# Designing a minibinder for PTS glucose transporter subunit IIA

The target is PTS glucose transporter subunit IIA from Bacillota.

Target sequence: MGFFDKLRGNNNKTKINKLDPVKLEKNTVYAPVAGELISLADFPDETFSEGILGQGCGIRPSEELVKAPFDGEVVALLKSYHALGLRSNNGIELLIHVGVDTVTMEGRGFTPFVKIGDKIAMGQDLLRFSMSEIHAAGFDASVAVVVTNSDAFKTIEAKESSMVGFGEPILKLE

Starting binder sequence: SIKEKILRVLIKVLGMSEEEAELFHDRFYDYLKYGKGTEEEKEIFEEFAETRIGKHVTKLFRELIEKDEQ

Here is the predicted structure of the unmutated complex.
Amino acid sequence: MGFFDKLRGNNNKTKINKLDPVKLEKNTVYAPVAGELISLADFPDETFSEGILGQGCGIRPSEELVKAPFDGEVVALLKSYHALGLRSNNGIELLIHVGVDTVTMEGRGFTPFVKIGDKIAMGQDLLRFSMSEIHAAGFDASVAVVVTNSDAFKTIEAKESSMVGFGEPILKLE
Amino acid sequence: SIKEKILRVLIKVLGMSEEEAELFHDRFYDYLKYGKGTEEEKEIFEEFAETRIGKHVTKLFRELIEKDEQ
């Protein structure tokens, strides 16, 4: 049953790292990587641009490090390390998916710093990725940032397209 | 089509081969519609369906099943 190997979602035990409280606006998603913010509808992969997995935005990255965009925990780390599922302490569930078709790289160019079940704090390093390896494989490096529990919110408003740094607000949820 | 959306997530996000995705599709469809599967398969399907990606995929399967019954 080869497809069962693809369904890796089991939690690993994690240690809780206690940090000083960071004052974050509730129901706000902050940029997990620096780059050019784009509308999710313009994302270069219809799996995301059609909203199948929820509403959100895209980022054309200018840096190669995904950092925790809020305090919370890791709830998924996909097999090829190309995507992370996160849950914030305030109940936002977020998918951060690096690149287009990058699952086919089978982990090449990706270095995770976390495991499923790990507690995370704003600014913590989560995942390094290589734009040069992604481009050499023939893929776009755009990052999808998707609120996977979008149905739990009345509205999700994306910031207008602009250059953003890590930690700038990019989605407001109500 | 709904099946095409399902296969796209299974292949492009979850990393299944086309053959694996087709097999998963057929088995998960029968599990949801008829309750079929070995005990091991059912445990794996239950665990998958509790993940956030799995919930989205399950929703697409339910839409497909409803369409097929029309």

Every structure and binding outcome here is a computed prediction, not a measurement.

## Helices 2 and 3 and the loop before helix 4

Does E20->Q + E41->D weaken the interaction between the binder and the target?

Prediction: No, it is essentially unaffected. Binder E20 lies against target G2 and forms a salt bridge with target K6, while binder E41 meets target F4. Neither replacement keeps a lasting contact, so these interactions appear dispensable. The starting design remains the parent sequence.

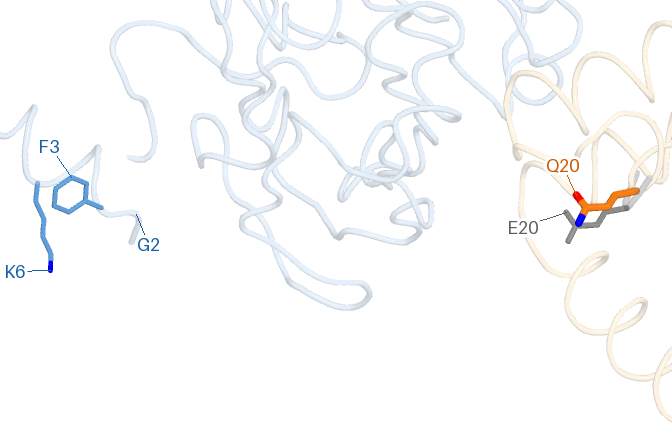
E20->Q, with the old side chain in gray, the new one in orange, and target G2, F3 and K6 in blue. The close-ups each come from a single predicted structure, whose polar contacts are dashed; the discussion ignores those that don't recur across predictions.

Is complex formation favoured or disfavoured by R52->L?

Prediction: Favoured. This binder loop residue gives up its salt bridge with target E93 and settles against target V75 and G85, still touching T148. Binder K55 takes over the salt bridge. A medium-sized nonpolar side chain seems to suit this patch of strands. The mutant becomes the parent sequence.

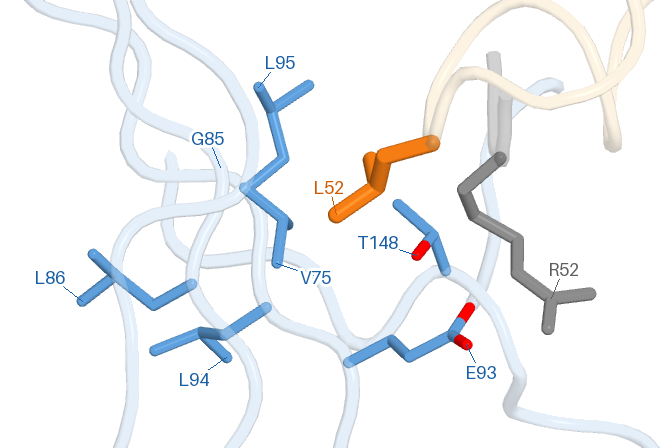
R52->L beside target V75, G85, E93, L95 and T148.

## Where helices 1 and 4 meet the target

Will the target be bound less tightly after R8->N + I53->M?

Prediction: Yes, less tightly. In helix 1, binder position 8 loses its salt bridge with target E50 and only grazes T47. In helix 4, position 53 shifts from target L78 to L95. Either change could be responsible, and neither is kept.

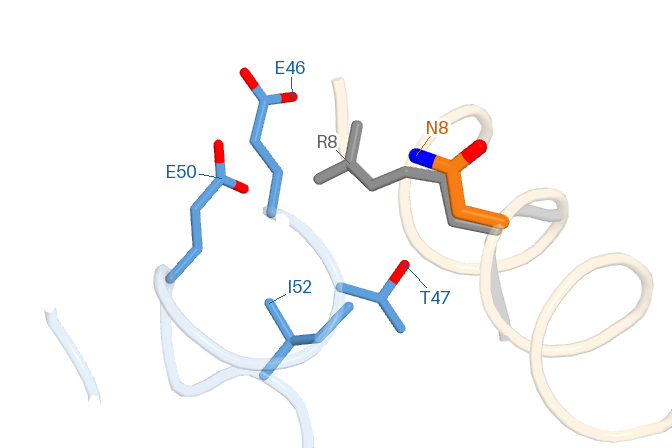
R8->N with target E46, T47, E50 and I52.

Does binding survive L14->W + L60->V intact?

Prediction: No, it weakens. Binder L14 rests against target L78, whereas the bulkier tryptophan only skims target V103. Binder position 60 loses a faint contact with target I52. Losing the leucine pairing may matter, but the two effects cannot be separated. Both changes are dropped.

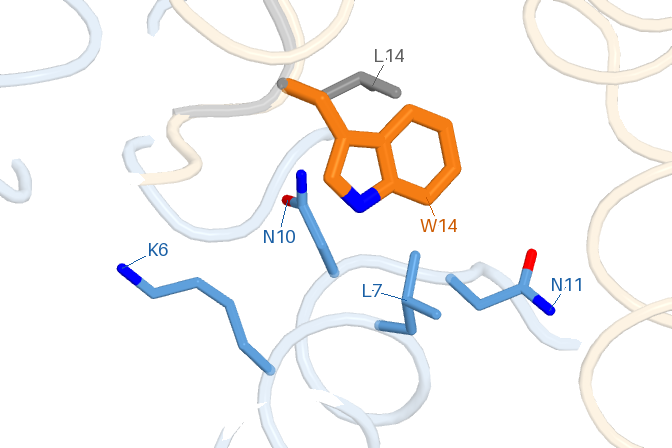
L14->W near target K6, L7, N10 and N11, with the old binder overlaid on the new pose.

Does I53->W weaken the interaction?

Prediction: Yes, it does. The tryptophan retains target L78 and reaches A76, but neighbouring binder L52 loses target V75. The large ring may disturb the fit of the adjoining loop. The parent sequence keeps I53.

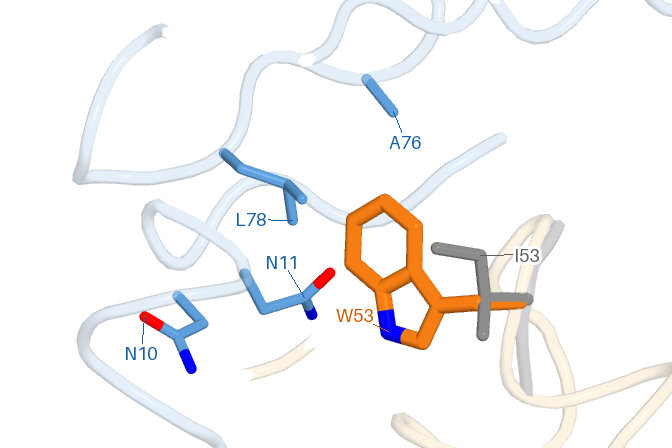
I53->W near target N10, N11, A76 and L78, with the old binder overlaid on the new pose.

## In and around the helical contact face

Is complex formation favoured or disfavoured by E50->K + T58->V in the binder?

Prediction: Favoured. One change reverses a charge in helix 3, and the other replaces a hydroxyl with a methyl in helix 4. Neither position consistently touches the target before or after, so contacts do not explain the gain. Both changes enter the parent sequence.

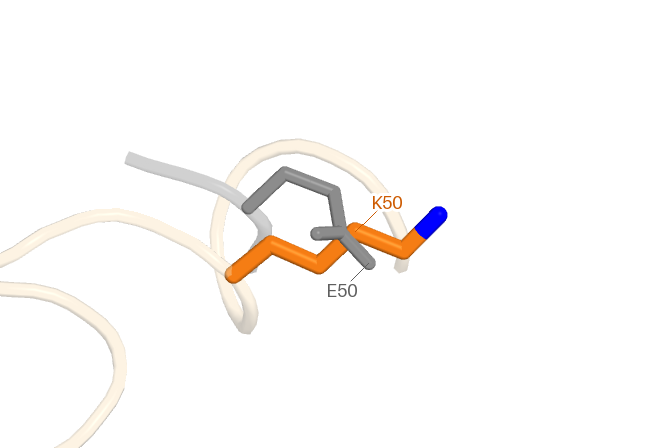
E50->K in the binder, with no target residue near enough to draw.

Will the target be held less tightly after V13->N?

Prediction: Yes, far less tightly. Binder V13 sits against the ring of target F48. Asparagine instead hydrogen-bonds to target T47, while keeping the backbone hydrogen bond to H82. Binder V9, K12 and I53 also lose their respective contacts with target L53, D45 and L78. A polar amide appears poorly suited to this nonpolar spot, and V13 stays.

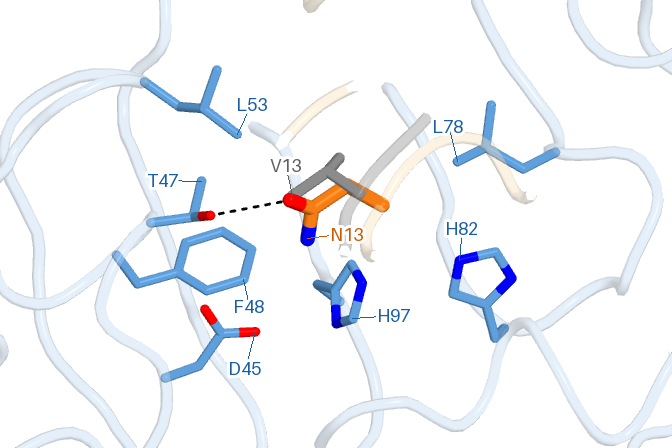
V13->N among target D45, T47, F48, L78, H82 and H97.

Does binding survive R8->G intact?

Prediction: Yes, intact. Binder R8 forms salt bridges with target E46 and E50, while glycine merely brushes T47. These charge pairs apparently add little overall, perhaps because water competes for them. The parent sequence is unchanged.

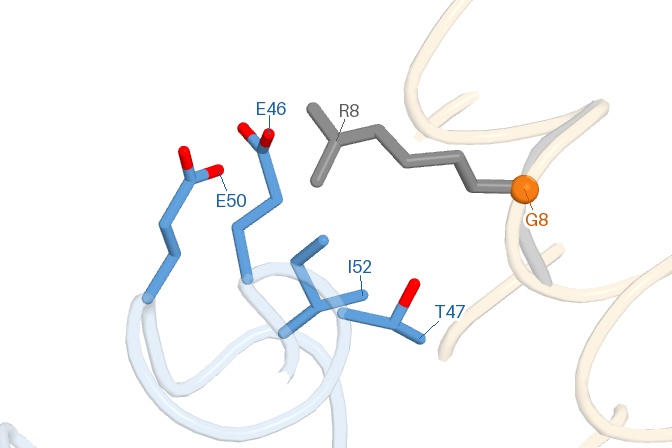
R8->G with target E46, T47, E50 and I52.

## Helix 4 and its adjoining loop

Does H56->Q weaken the interaction with the target?

Prediction: No, the interaction tightens. Binder H56 hydrogen-bonds to the backbone of target I52, L53 and T148. Glutamine keeps only the bond to T148 but still lies against L53 and T148, and binder R8 gains contact with target T47. The flexible amide may fit more comfortably, though the contacts offer no clear explanation. This mutant is the new parent sequence.

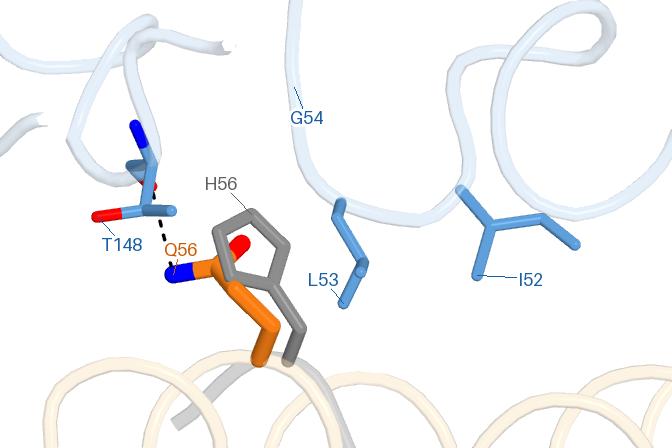
H56->Q beside target I52, L53, G54 and T148.

Is complex formation favoured or disfavoured by I53->W + K55->N?

Prediction: Strongly disfavoured. Binder W53 keeps target L78 and L95 and adds A76. Binder N55 escapes lysine's like-charge approach to target R87 but loses the salt bridge to E93. Tryptophan alone is unfavourable in an earlier parent sequence, and the lost bridge may add to that cost. Neither change is retained.

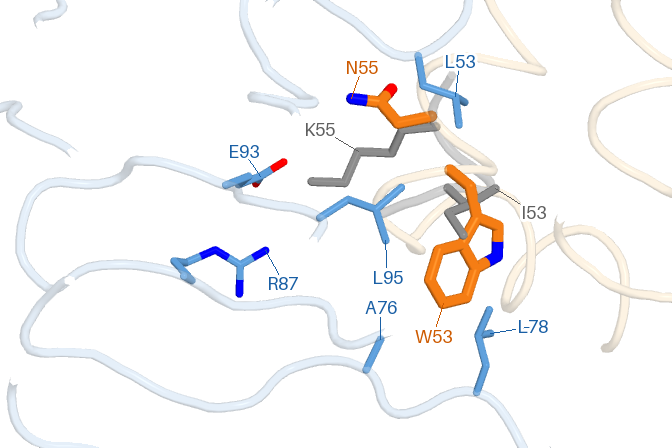
I53->W + K55->N with target A76, L78, R87, E93 and L95.

Will the target be bound less tightly after L52->T?

Prediction: Yes, much less tightly. Binder L52 spans target G85, E93, L95 and T148, of which threonine reaches only T148. The shorter, more polar side chain probably leaves this patch poorly covered. L52 stays.

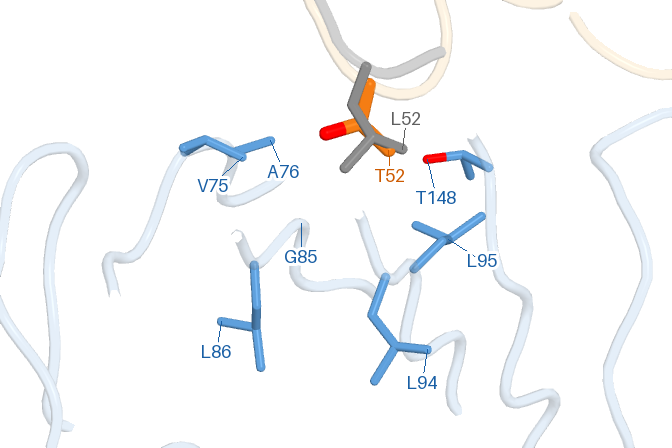
L52->T beside target V75, G85, L95 and T148.

Does binding come through K55->F intact?

Prediction: No, it weakens. Phenylalanine cannot form binder K55's salt bridge with target E93 and makes only a glancing contact with T148. The attraction to E93 seems to outweigh any repulsion from nearby target R87. The parent sequence keeps its lysine.

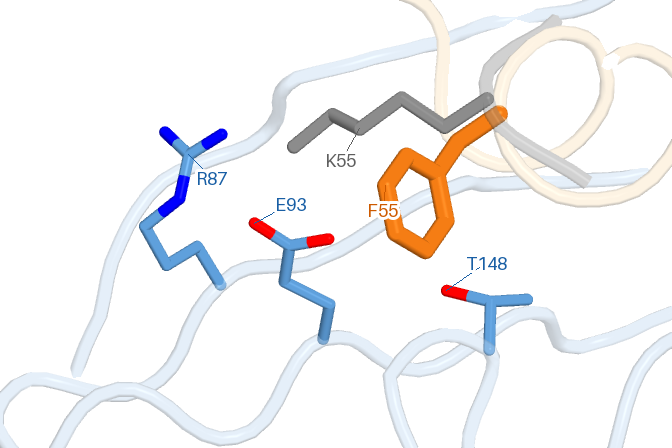
K55->F with target R87, E93 and T148.

## Helix 1 and its neighbours

Does R8->K + G15->S weaken the interaction?

Prediction: Yes, greatly. Binder K8 preserves the contact with target E46 and the salt bridge to E50. Binder position 15 loses a light touch on target K79 but still grazes V103. Nearby, binder K12, V13 and L14 lose target D101, F48 and L78, respectively.

Since position 8 tolerates glycine in an earlier parent sequence, suspicion falls on G15->S: the loop may need glycine's backbone freedom. No mutant isolates that change, however, and both are discarded.

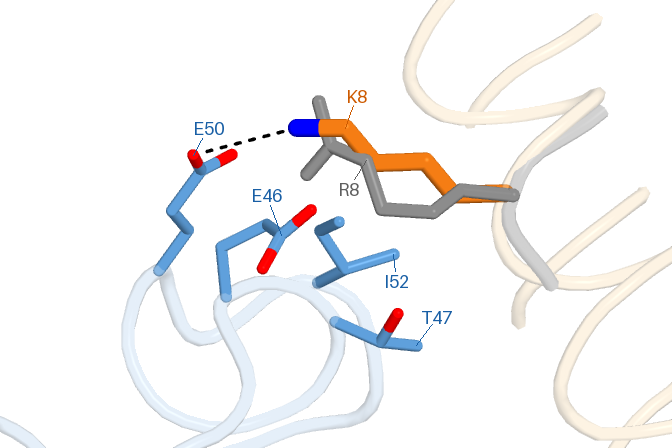
R8->K with target E46, T47, E50 and I52.

Is complex formation favoured or disfavoured by V13->A + Q56->M?

Prediction: Strongly disfavoured. Binder A13 loses valine's contacts with target F48 and H97 and the backbone hydrogen bond to H82. Binder M56 still meets target L53 and T148 but lacks the hydrogen bond to T148. Binder L14 and I53 also come away from target L78. Both lost packing and lost hydrogen bonding may contribute, and the parent sequence stands.

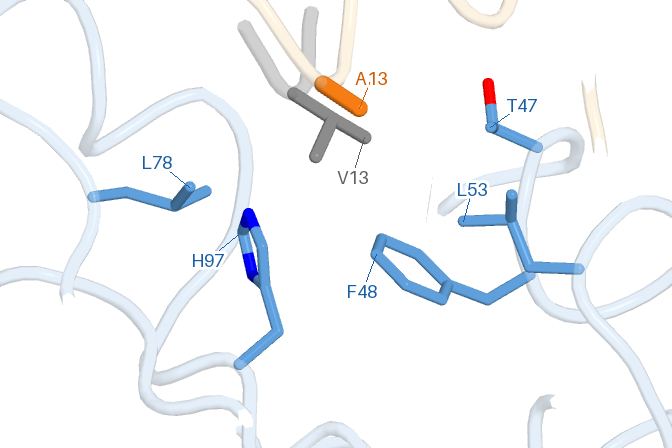
V13->A among target T47, F48, L53, L78 and H97.

## The loop against the target's strands

Will the target be bound less tightly after L52->F?

Prediction: Yes, less tightly. The ring keeps leucine's partners and adds target V75, A76 and L94, but binder V13 loses target F48. Extra bulk in the loop may shift the binder at the expense of helix 1. The change is not kept.

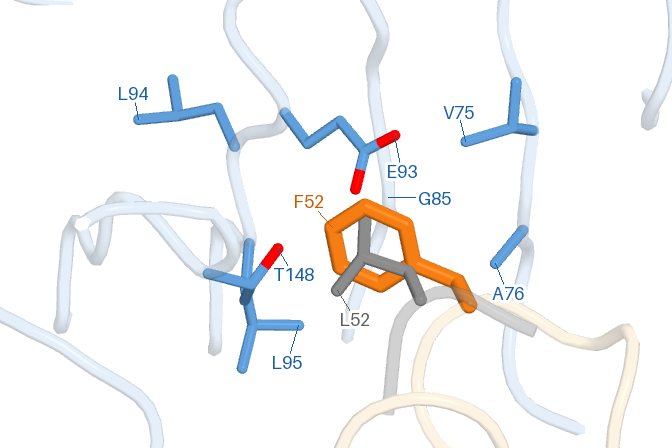
L52->F beside target V75, A76, G85, E93, L94, L95 and T148.

Does binding survive L52->Y intact?

Prediction: No, it weakens sharply. Tyrosine reaches target V75 and A76 and hydrogen-bonds to T148, but gives up E93 and L95. Binder V13, L14 and I53 lose target F48, L78 and L95, respectively. The new hydrogen bond apparently cannot repay this wider disruption, and leucine remains.

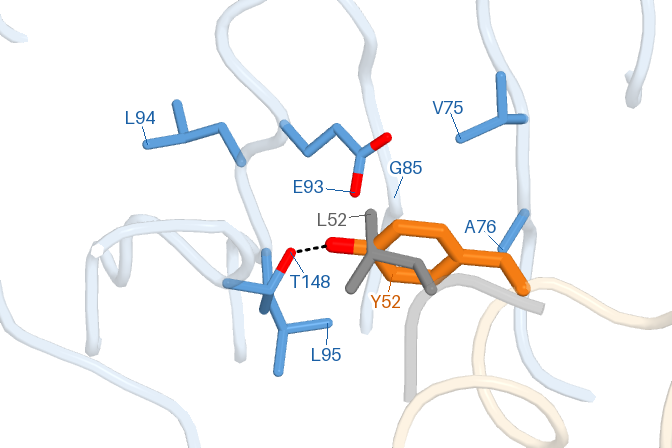
L52->Y beside target V75, A76, G85, E93, L95 and T148.

## The interface as a whole

The best design carries R52->L + E50->K + T58->V + H56->Q and is predicted to bind far better than the starting design, with a confidently modelled interface.

Final binder sequence: SIKEKILRVLIKVLGMSEEEAELFHDRFYDYLKYGKGTEEEKEIFEEFAKTLIGKQVVKLFRELIEKDEQ

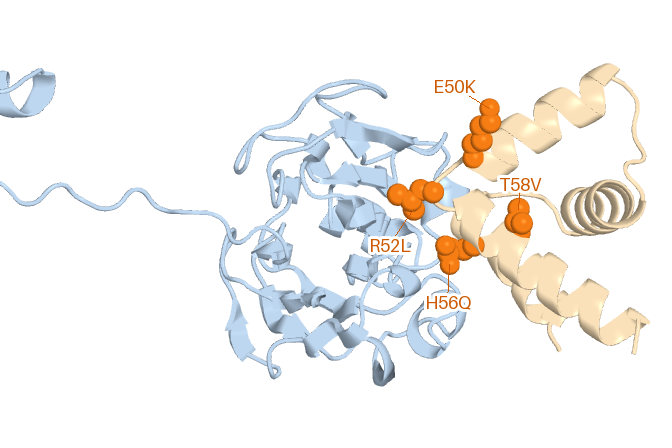
The final complex, with the target in pale blue, the binder in pale orange and side chains that differ from the start as orange spheres.

The predictions favour aliphatic side chains of the right size at the heart of the interface. Binder V13 sits against target F48 and H97, binder L14 and I53 share target L78, and binder L52 covers the strands around target G85, L95 and T148.

Around them, the predictions favour glutamine at binder position 56, bonded to the backbone of target T148, and lysine at 55, paired with target E93. Binder K12 and K59 also face acidic target residues, though neither is varied, while the salt bridges of binder R8 seem optional. Binder K50 and V58 help as a pair, for reasons the contacts leave open.

The predictions argue against aromatic rings at binder positions 52, 53 and 55, a short polar residue at 52, and a polar amide at 13. Paired changes suggest, less firmly, avoiding a smaller residue at 13, a bulkier one at 14, or the loss of G15. Above all, they favour keeping helix 1 seated on target F48 and L78 over adding contacts elsewhere.